# Reshaping a nanobody against a DUF4174 protein

The nanobody covered a surface made mostly of β-strands on a DUF4174 domain-containing protein from Alphaproteobacteria. Exposed isoleucine, valine and methionine side chains lay there among polar and charged ones, and the binder met them with CDR2, CDR3 and part of its framework.

Target sequence: MLGLAAVVAGPVLAQKTAPQGWLLQEQVMSGINDLTLAWYAPGSGDVLAAFNCQKGYSDVVFTAYTDRPKAGTKAAKLALKNGMQHVVMEAISGDMHGRYSVGGITSFQSELVDLLKGPFTILVDGVEVGRFSTTTAQKEFDRIIAACPPRAARN

Starting nanobody: QVQLVETGGGLVQAGGSLRLSCAASGRTISDYSIAWFRQAPGTEREFVALIRPDGSTLYADSVKGRFVISRDNDKNMAYLQMNSLKSEDTAIYYCGADKSEDLLSWRRGHDIDYWGQGTQVTVSS

A model of the two together, with the target as the first chain:
């Protein structure tokens, strides 16, 4: 389990069921309201994808957790895609508790917000690593999007 | 034990340039990622740029195209070249060093092995 559940206080075992699906966690860290919206895999409870931002700031960290590529190369590109939108980020990748993490920085600009209204695919260097849907978590996505608006464009 | 010291801050007019340095002592940091953060008065700390041991980089959208992070492992140094400076770039700039490759850990900051004490950058209009 990634440390996301541990940040909420109390052990995961205090709940009778493992977390699954999209869960939004908010907490104050050093005076900053930190929001993390993470997908917990049914069964294992592993986090496979997460959006993180700090309320009032536009930078959104998106992270995917996947199996290490057989070639052992570090990822260069991270993308979210559906039939219409394709949001691409430069990637930072590496080992995280025996899992391969691939992270990037983006913002909740209109392209990403539109993409998050429905199903999407995560790609690492063009290879699909997961498919997700927001239909069971629309309120949670609305909350984090509203908390971290993109920087306004100058005229 | 590593100490990080930022230098190169100062007063500069908008449109100008500065180069910040992050000098490490105590041990070699060649296998660490190095990042720059900044904090303006009355705001929270903001990610600026990160460079990994292999030289790959990541930038915040607000500085992309204007700032360049680099490192010189032989000198145990990292640098932030800041061009086309704006008044909103005014802040205390901090460098950090950590072996973590997880960007979320860097964003949160409290799990990072080493931080410098910061250098002031002031951009006048």
């Amino acid at each position: 389990m990634l440390g996301l559940a541990a940040v909420v206080a109390g052990p995961v075992l205090a709940q009778k069921t493992a977390p699954q699906g999209w869960l939004l966690q908010e907490q104050v860290m050093s005076g900053i309201n930190d929001l993390t919206l993470a997908w917990y895999a049914p069964g294992s409870g592993d986090v496979l994808a997460a959006f993180n931002c700090q309320k009032g700031y536009s930078d959104v960290v998106f992270t995917a957790y996947t199996d290490r590529p057989k070639a052992g190369t570090k990822a260069a590109k991270l993308a979210l895609k559906n039939g219409m939108q394709h949001v691409v980020m430069e990637a930072i990748s590496g080992d995280m508790h025996g899992r391969y993490s691939v992270g990037g920085i983006t913002s909740f600009q209109s392209e990403l917000v539109d993409l998050l209204k429905g199903p999407f695919t995560i790609l690492v260097d063009g290879v699909e690593v997961g498919r997700f849907s927001t239909t069971t978590a629309q309120k949670e996505f609305d909350r984090i999007i509203a908390a971290c608006p993109p920087r306004a464009a100058r005229n | 034990q590593v100490q990080l010291v930022e230098t190169g801050g100062g007063l500069v007019q908008a449109g100008g340039s500065l180069r910040l340095s992050c000098a490490a002592s105590g041990r070699t940091i060649s296998d660490y990622s190095i990042a720059w953060f900044r904090q303006a008065p009355g705001t929270e700390r903001e990610f600026v740029a990160l460079i990994r041991p292999d030289g790959s980089t990541l930038y915040a959208d607000s500085v992309k195209g204007r700032f360049v992070i680099s490192r010189d492992n032989d000198k145990n140094m990292a640098y932030l070249q800041m061009n086309s400076l704006k008044s909103e770039d005014t802040a205390i700039y901090y460098c950090g060093a950590d072996k973590s490759e997880d960007l979320l850990s860097w964003r949160r900051g409290h799990d990072i092995d080493y931080w410098g004490q910061g250098t002031q950058v002031t951009v006048s209009s």

All structures and changes in binding were computed, and none was checked by experiment. Residues are numbered sequentially along each chain, not by an antibody scheme, and belong to the binder unless marked as the target's. Each mutant was compared with the parent sequence, the best design up to that point.

## 1. L103V

The L103V change in CDR3 was predicted to help binding greatly. Leucine had rested on target V61, G103, G104 and I105. Valine traded target G104 for target I92, while binder L104 gained contact with target V61. The shorter, branched side chain probably fitted this hydrophobic patch better, and the mutant became the parent sequence.

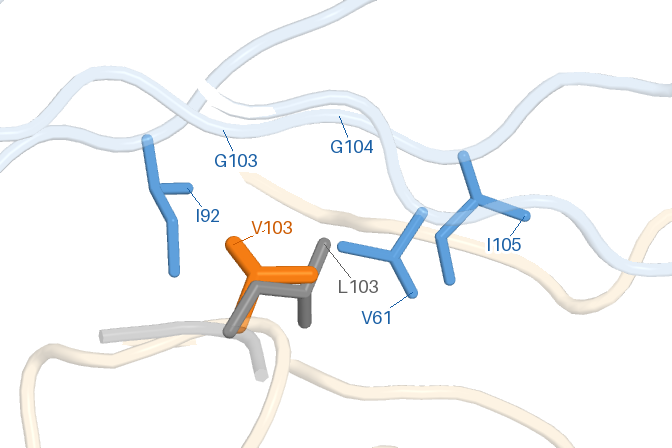
L103V, with the old side chain gray, the new one orange, and target V61, I92, G103, G104 and I105 blue. Here and below, any dashes link polar atoms that lie close in one sampled model; the description keeps to bonds found in a majority of the models.

## 2. L58I

Next came L58I in CDR2, and the prediction was sharply reduced binding. Leucine had only grazed target E90 and A91, yet with isoleucine the nanobody could not be placed reliably. Such light contacts did not explain the loss.

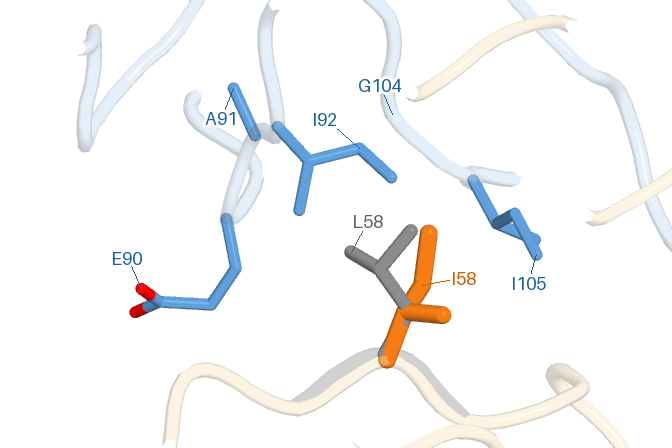
L58I, overlaid on the earlier pose, near target E90, A91, I92 and I105.

## 3. I34M+H110F

The I34M+H110F mutant looked like a step backward in the model. Position 34 in CDR1 made no steady target contact either way, and position 110 in CDR3 stayed against target M29. Binder R107 gained contact with target D59 but lost target C53 and its hydrogen bond to target N52. This pair alone could not show which replacement was responsible.

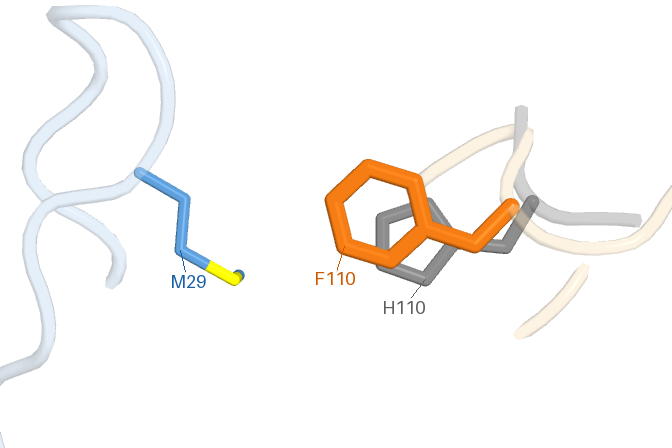
H110F beside target M29.

## 4. R107K

The R107K variant was predicted to bind far less strongly than the parent sequence. This CDR3 arginine had hydrogen-bonded to target N52 and the backbone of target D59 while lying against target C53, Q54 and V61. Lysine gave no dependable binding pose. It kept the charge, so arginine's broad guanidinium group, with its several hydrogen-bond donors, was probably what mattered.

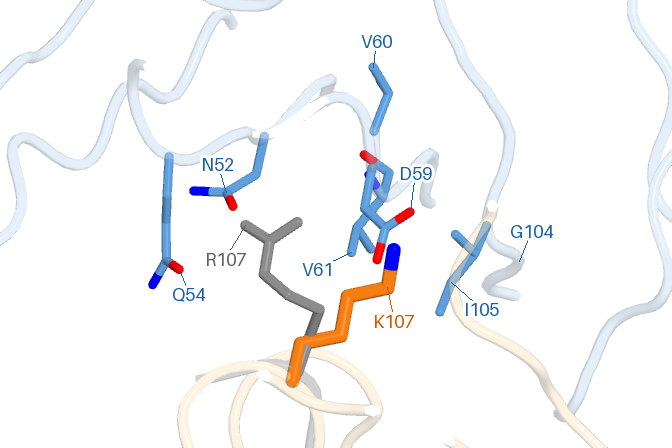
R107K, overlaid on the earlier pose, near target N52, Q54, D59 and V61.

## 5. H110F

The H110F change alone hurt predicted binding. Histidine had sat against target M29, whereas phenylalanine only brushed target M29 and S30, suggesting that the new ring was poorly seated. The parent sequence still carried only L103V.

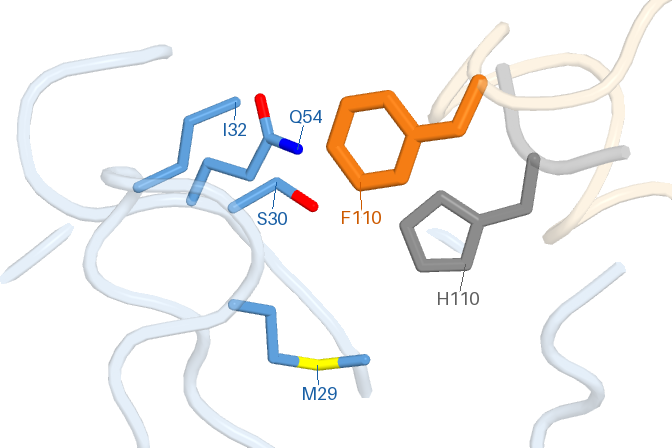
H110F near target M29, S30, I32 and Q54.

## 6. I34M+R52L

For I34M+R52L, the computed call was enhanced binding. R52 in CDR2 had touched target I92 and hydrogen-bonded to the backbone of target S93, but its positive charge lay near target K74. Leucine gave up that bond and nestled against target K74 and I92. M34 again made no steady contact.

The pose shifted: binder D102 gained a hydrogen bond to target S101, while some contacts with target I105 and R151 disappeared. Relief of charge repulsion was a plausible cause of the gain, although neither replacement was tested alone. Both were carried forward.

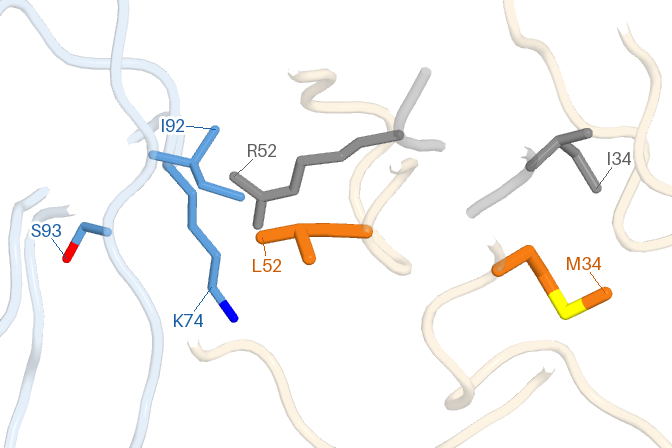
I34M+R52L, with target K74, I92 and S93.

## 7. H110F

On this new parent sequence, the H110F mutant looked like an improvement in the model, and it was kept. Histidine had contacted target M29, and phenylalanine reached both target M29 and D34. The shifted pose may have given the ring a better seat, which shows why a rejected replacement can deserve another test once its surroundings change.

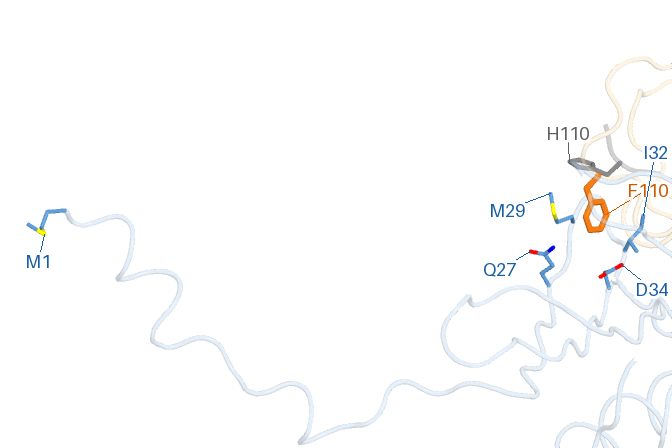
H110F near target Q27, M29, I32 and D34.

## 8. L58Y

By prediction, the L58Y variant bound far more weakly than the parent sequence. Leucine by now lay against target I92 and I105, and with tyrosine no convincing pose emerged. The large ring may not have fitted a space suited to leucine.

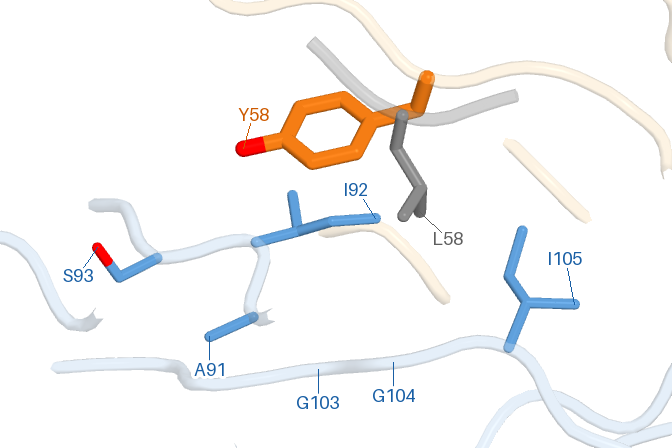
L58Y near target A91, I92, G104 and I105.

## 9. D102S

The D102S change in CDR3 badly hurt predicted binding. Aspartate had hydrogen-bonded to target Y65 and S101 and pressed against target Y65 and M96. Serine merely skimmed target M96, probably too short to replace the carboxylate. Gains elsewhere, including a salt bridge from binder R107 to target D59, did not compensate.

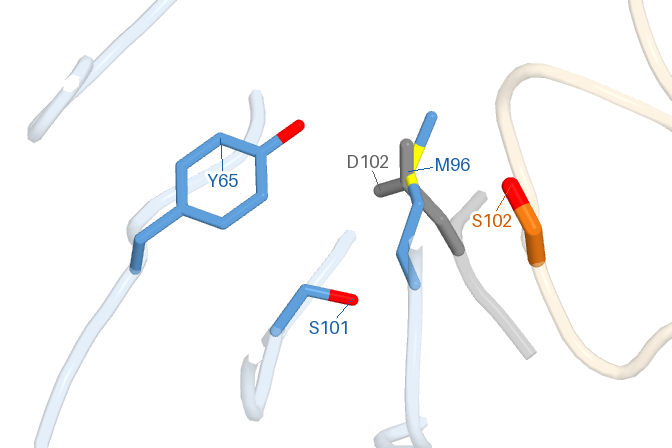
D102S with target Y65, M96 and S101.

## 10. E101D

With E101D in CDR3, the forecast was greatly reduced binding. Both acids touched target G94, but only glutamate hydrogen-bonded to the backbone of target D95. Binder D102 also lost its packing against target Y65. Since the charge was unchanged, the shorter reach was the likely problem.

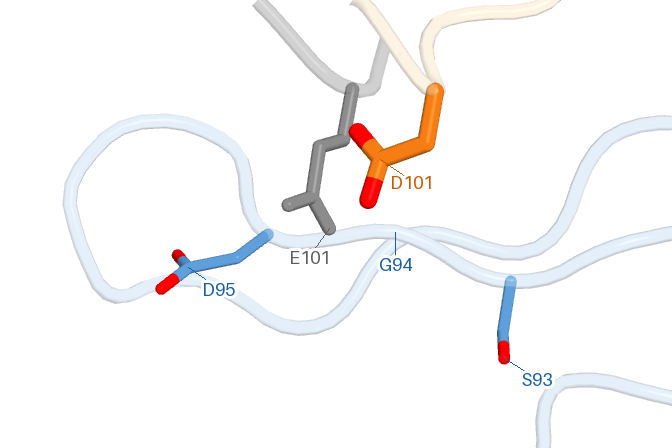
E101D with target S93, G94 and D95.

## 11. L58I+L104F

The L58I+L104F mutant looked like a large step backward in the calculation. I58 kept target I92 and I105 and added target E90 and A91. In CDR3, F104 kept target N52 but lost target T36. The pose moved, forming a salt bridge from binder E46 to target R151 and separating binder S56 from target I92. New contacts did not ensure a better design, and the loss could not be assigned to either replacement.

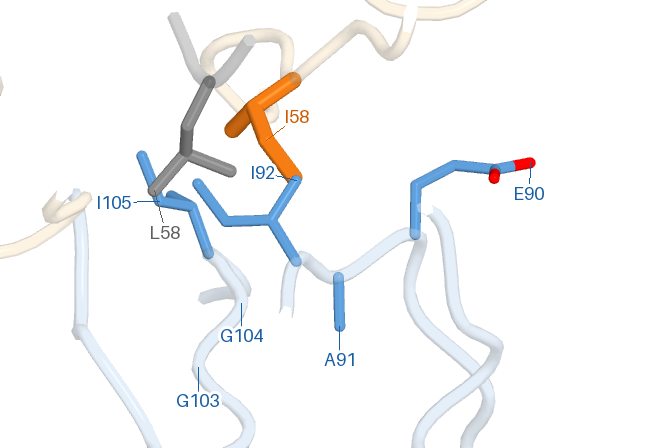
L58I near target E90, A91, I92 and I105.

## 12. L104Y

The L104Y variant was expected to bind much less strongly than the parent sequence. Leucine had touched target T36 and N52, but tyrosine, like phenylalanine, kept only the latter. Binder E101 also lost its hold on target G94 and D95. An aromatic ring here may have been bulky enough to disturb CDR3.

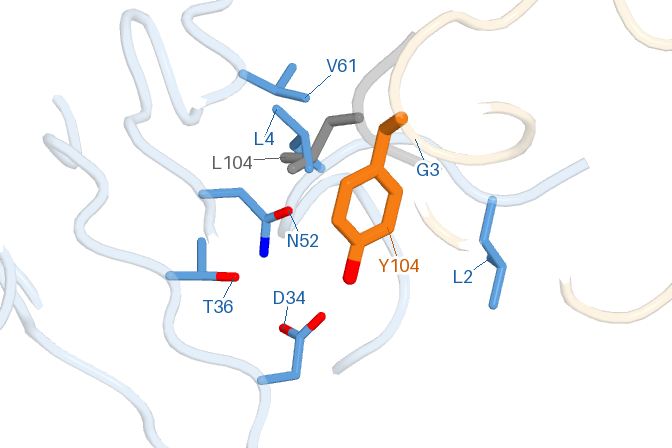
L104Y near target D34, T36, N52 and V61.

## 13. D54Y

The D54Y change in CDR2 was roughly neutral for predicted binding and was not kept. Tyrosine stayed against target K74 but lost the backbone hydrogen bond to it. New contacts elsewhere, including a backbone hydrogen bond between binder V103 and target S101, may have offset that loss.

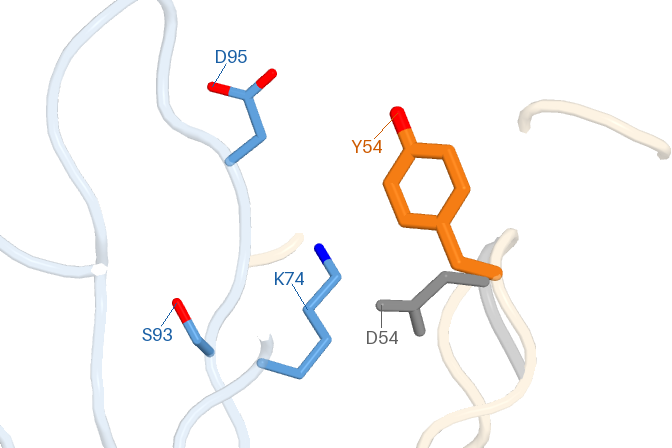
D54Y with target K74, S93 and D95.

## 14. R107L

R107L drew a prediction of severely reduced binding. Arginine had hydrogen-bonded to target Q54 and the backbone of target D59, whereas leucine retained only the contact with target V61. The pose shifted, and binder D102 lost its bond to target Y65. As with lysine, the missing guanidinium group was the likely cause.

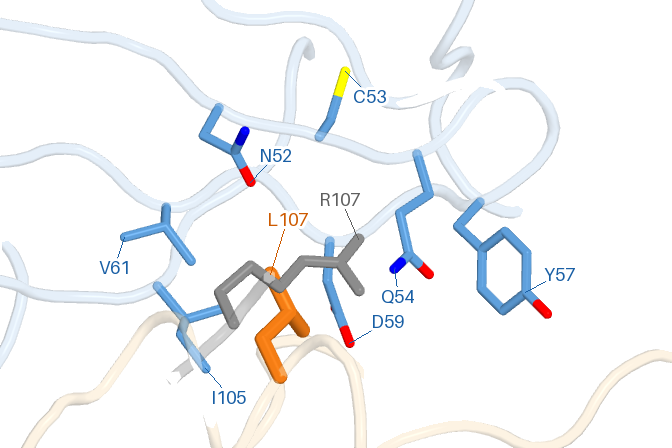
R107L near target N52, Q54, D59 and V61.

## 15. S56T+V103T

The S56T+V103T mutant looked like a major setback in the model. Position 56 in CDR2 moved from target I92 to target A75. T103 also left target I92, although it gained target V61, G104 and I105 and a hydrogen bond to the backbone of target G103. Binder E101 swapped target G94 and D95 for a salt bridge with target K74. Reduced packing on target I92 may have been costly, but neither replacement was isolated.

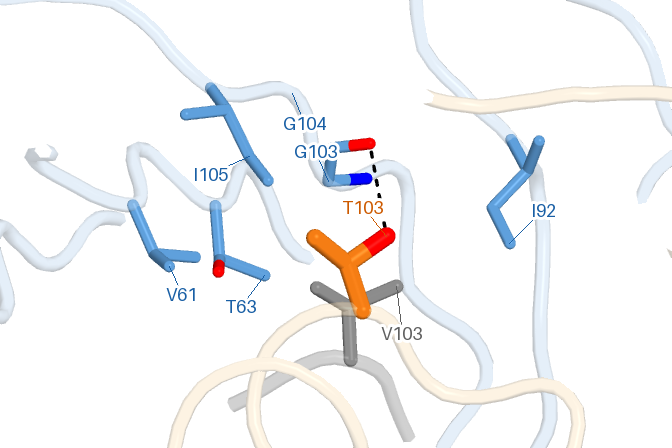
V103T near target V61, I92, G103 and I105.

## 16. L50F

The L50F variant was computed to bind far less strongly than the parent sequence. This CDR2 leucine had scarcely reached target I92. Phenylalanine made fuller contact with it, and binder E44 gained a backbone hydrogen bond to target Y57. The contacts did not explain the decline.

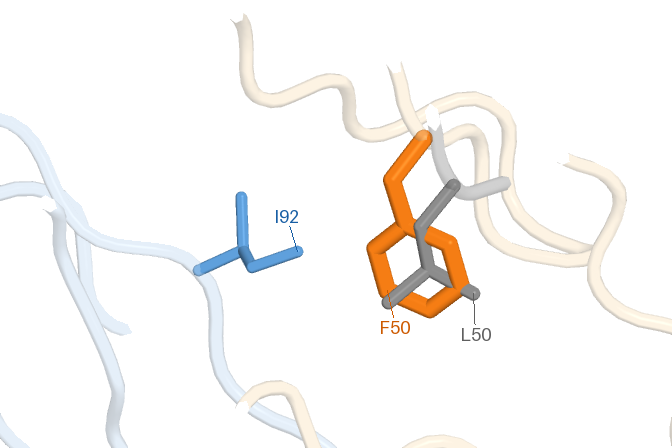
L50F beside target I92.

## The resulting design

The best design was mutant 7, carrying I34M+R52L+L103V+H110F. It was predicted to bind far better than the starting nanobody, with a confidently modelled interface.

Final sequence: QVQLVETGGGLVQAGGSLRLSCAASGRTISDYSMAWFRQAPGTEREFVALILPDGSTLYADSVKGRFVISRDNDKNMAYLQMNSLKSEDTAIYYCGADKSEDVLSWRRGFDIDYWGQGTQVTVSS

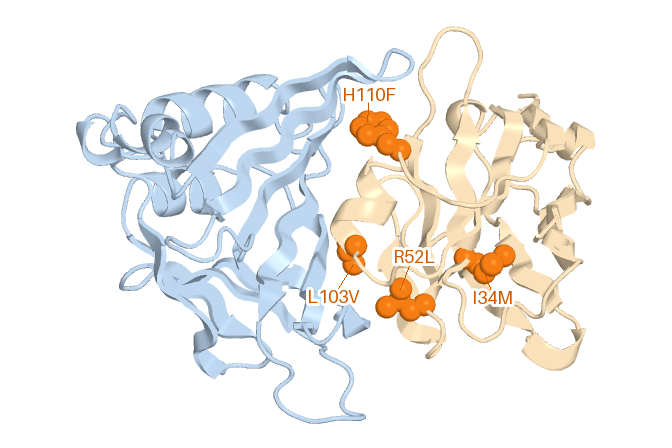
The final complex, with the target pale blue, the binder pale orange and the side chains changed from the start as orange spheres.

## What this target wanted

The predictions favored modestly sized aliphatic side chains around target I92 and I105: V103, L58 and L52, the last introduced together with M34. They also favored precise polar contacts from CDR3, with E101 reaching the backbone of target D95, D102 bonding to target Y65 and S101, and R107 bonding to target Q54 and the backbone of target D59. L104 suited target T36 and N52, while R108, never varied, formed a salt bridge with target D34. F110 beside target M29 was favored only after I34M+R52L.

The predictions argued against aromatic rings at binder positions 50, 58 and 104, isoleucine at 58, shorter side chains at 101 and 102, lysine or leucine at 107, and paired threonines at 56 and 103. More tentatively, they favored keeping positive charge away from target K74.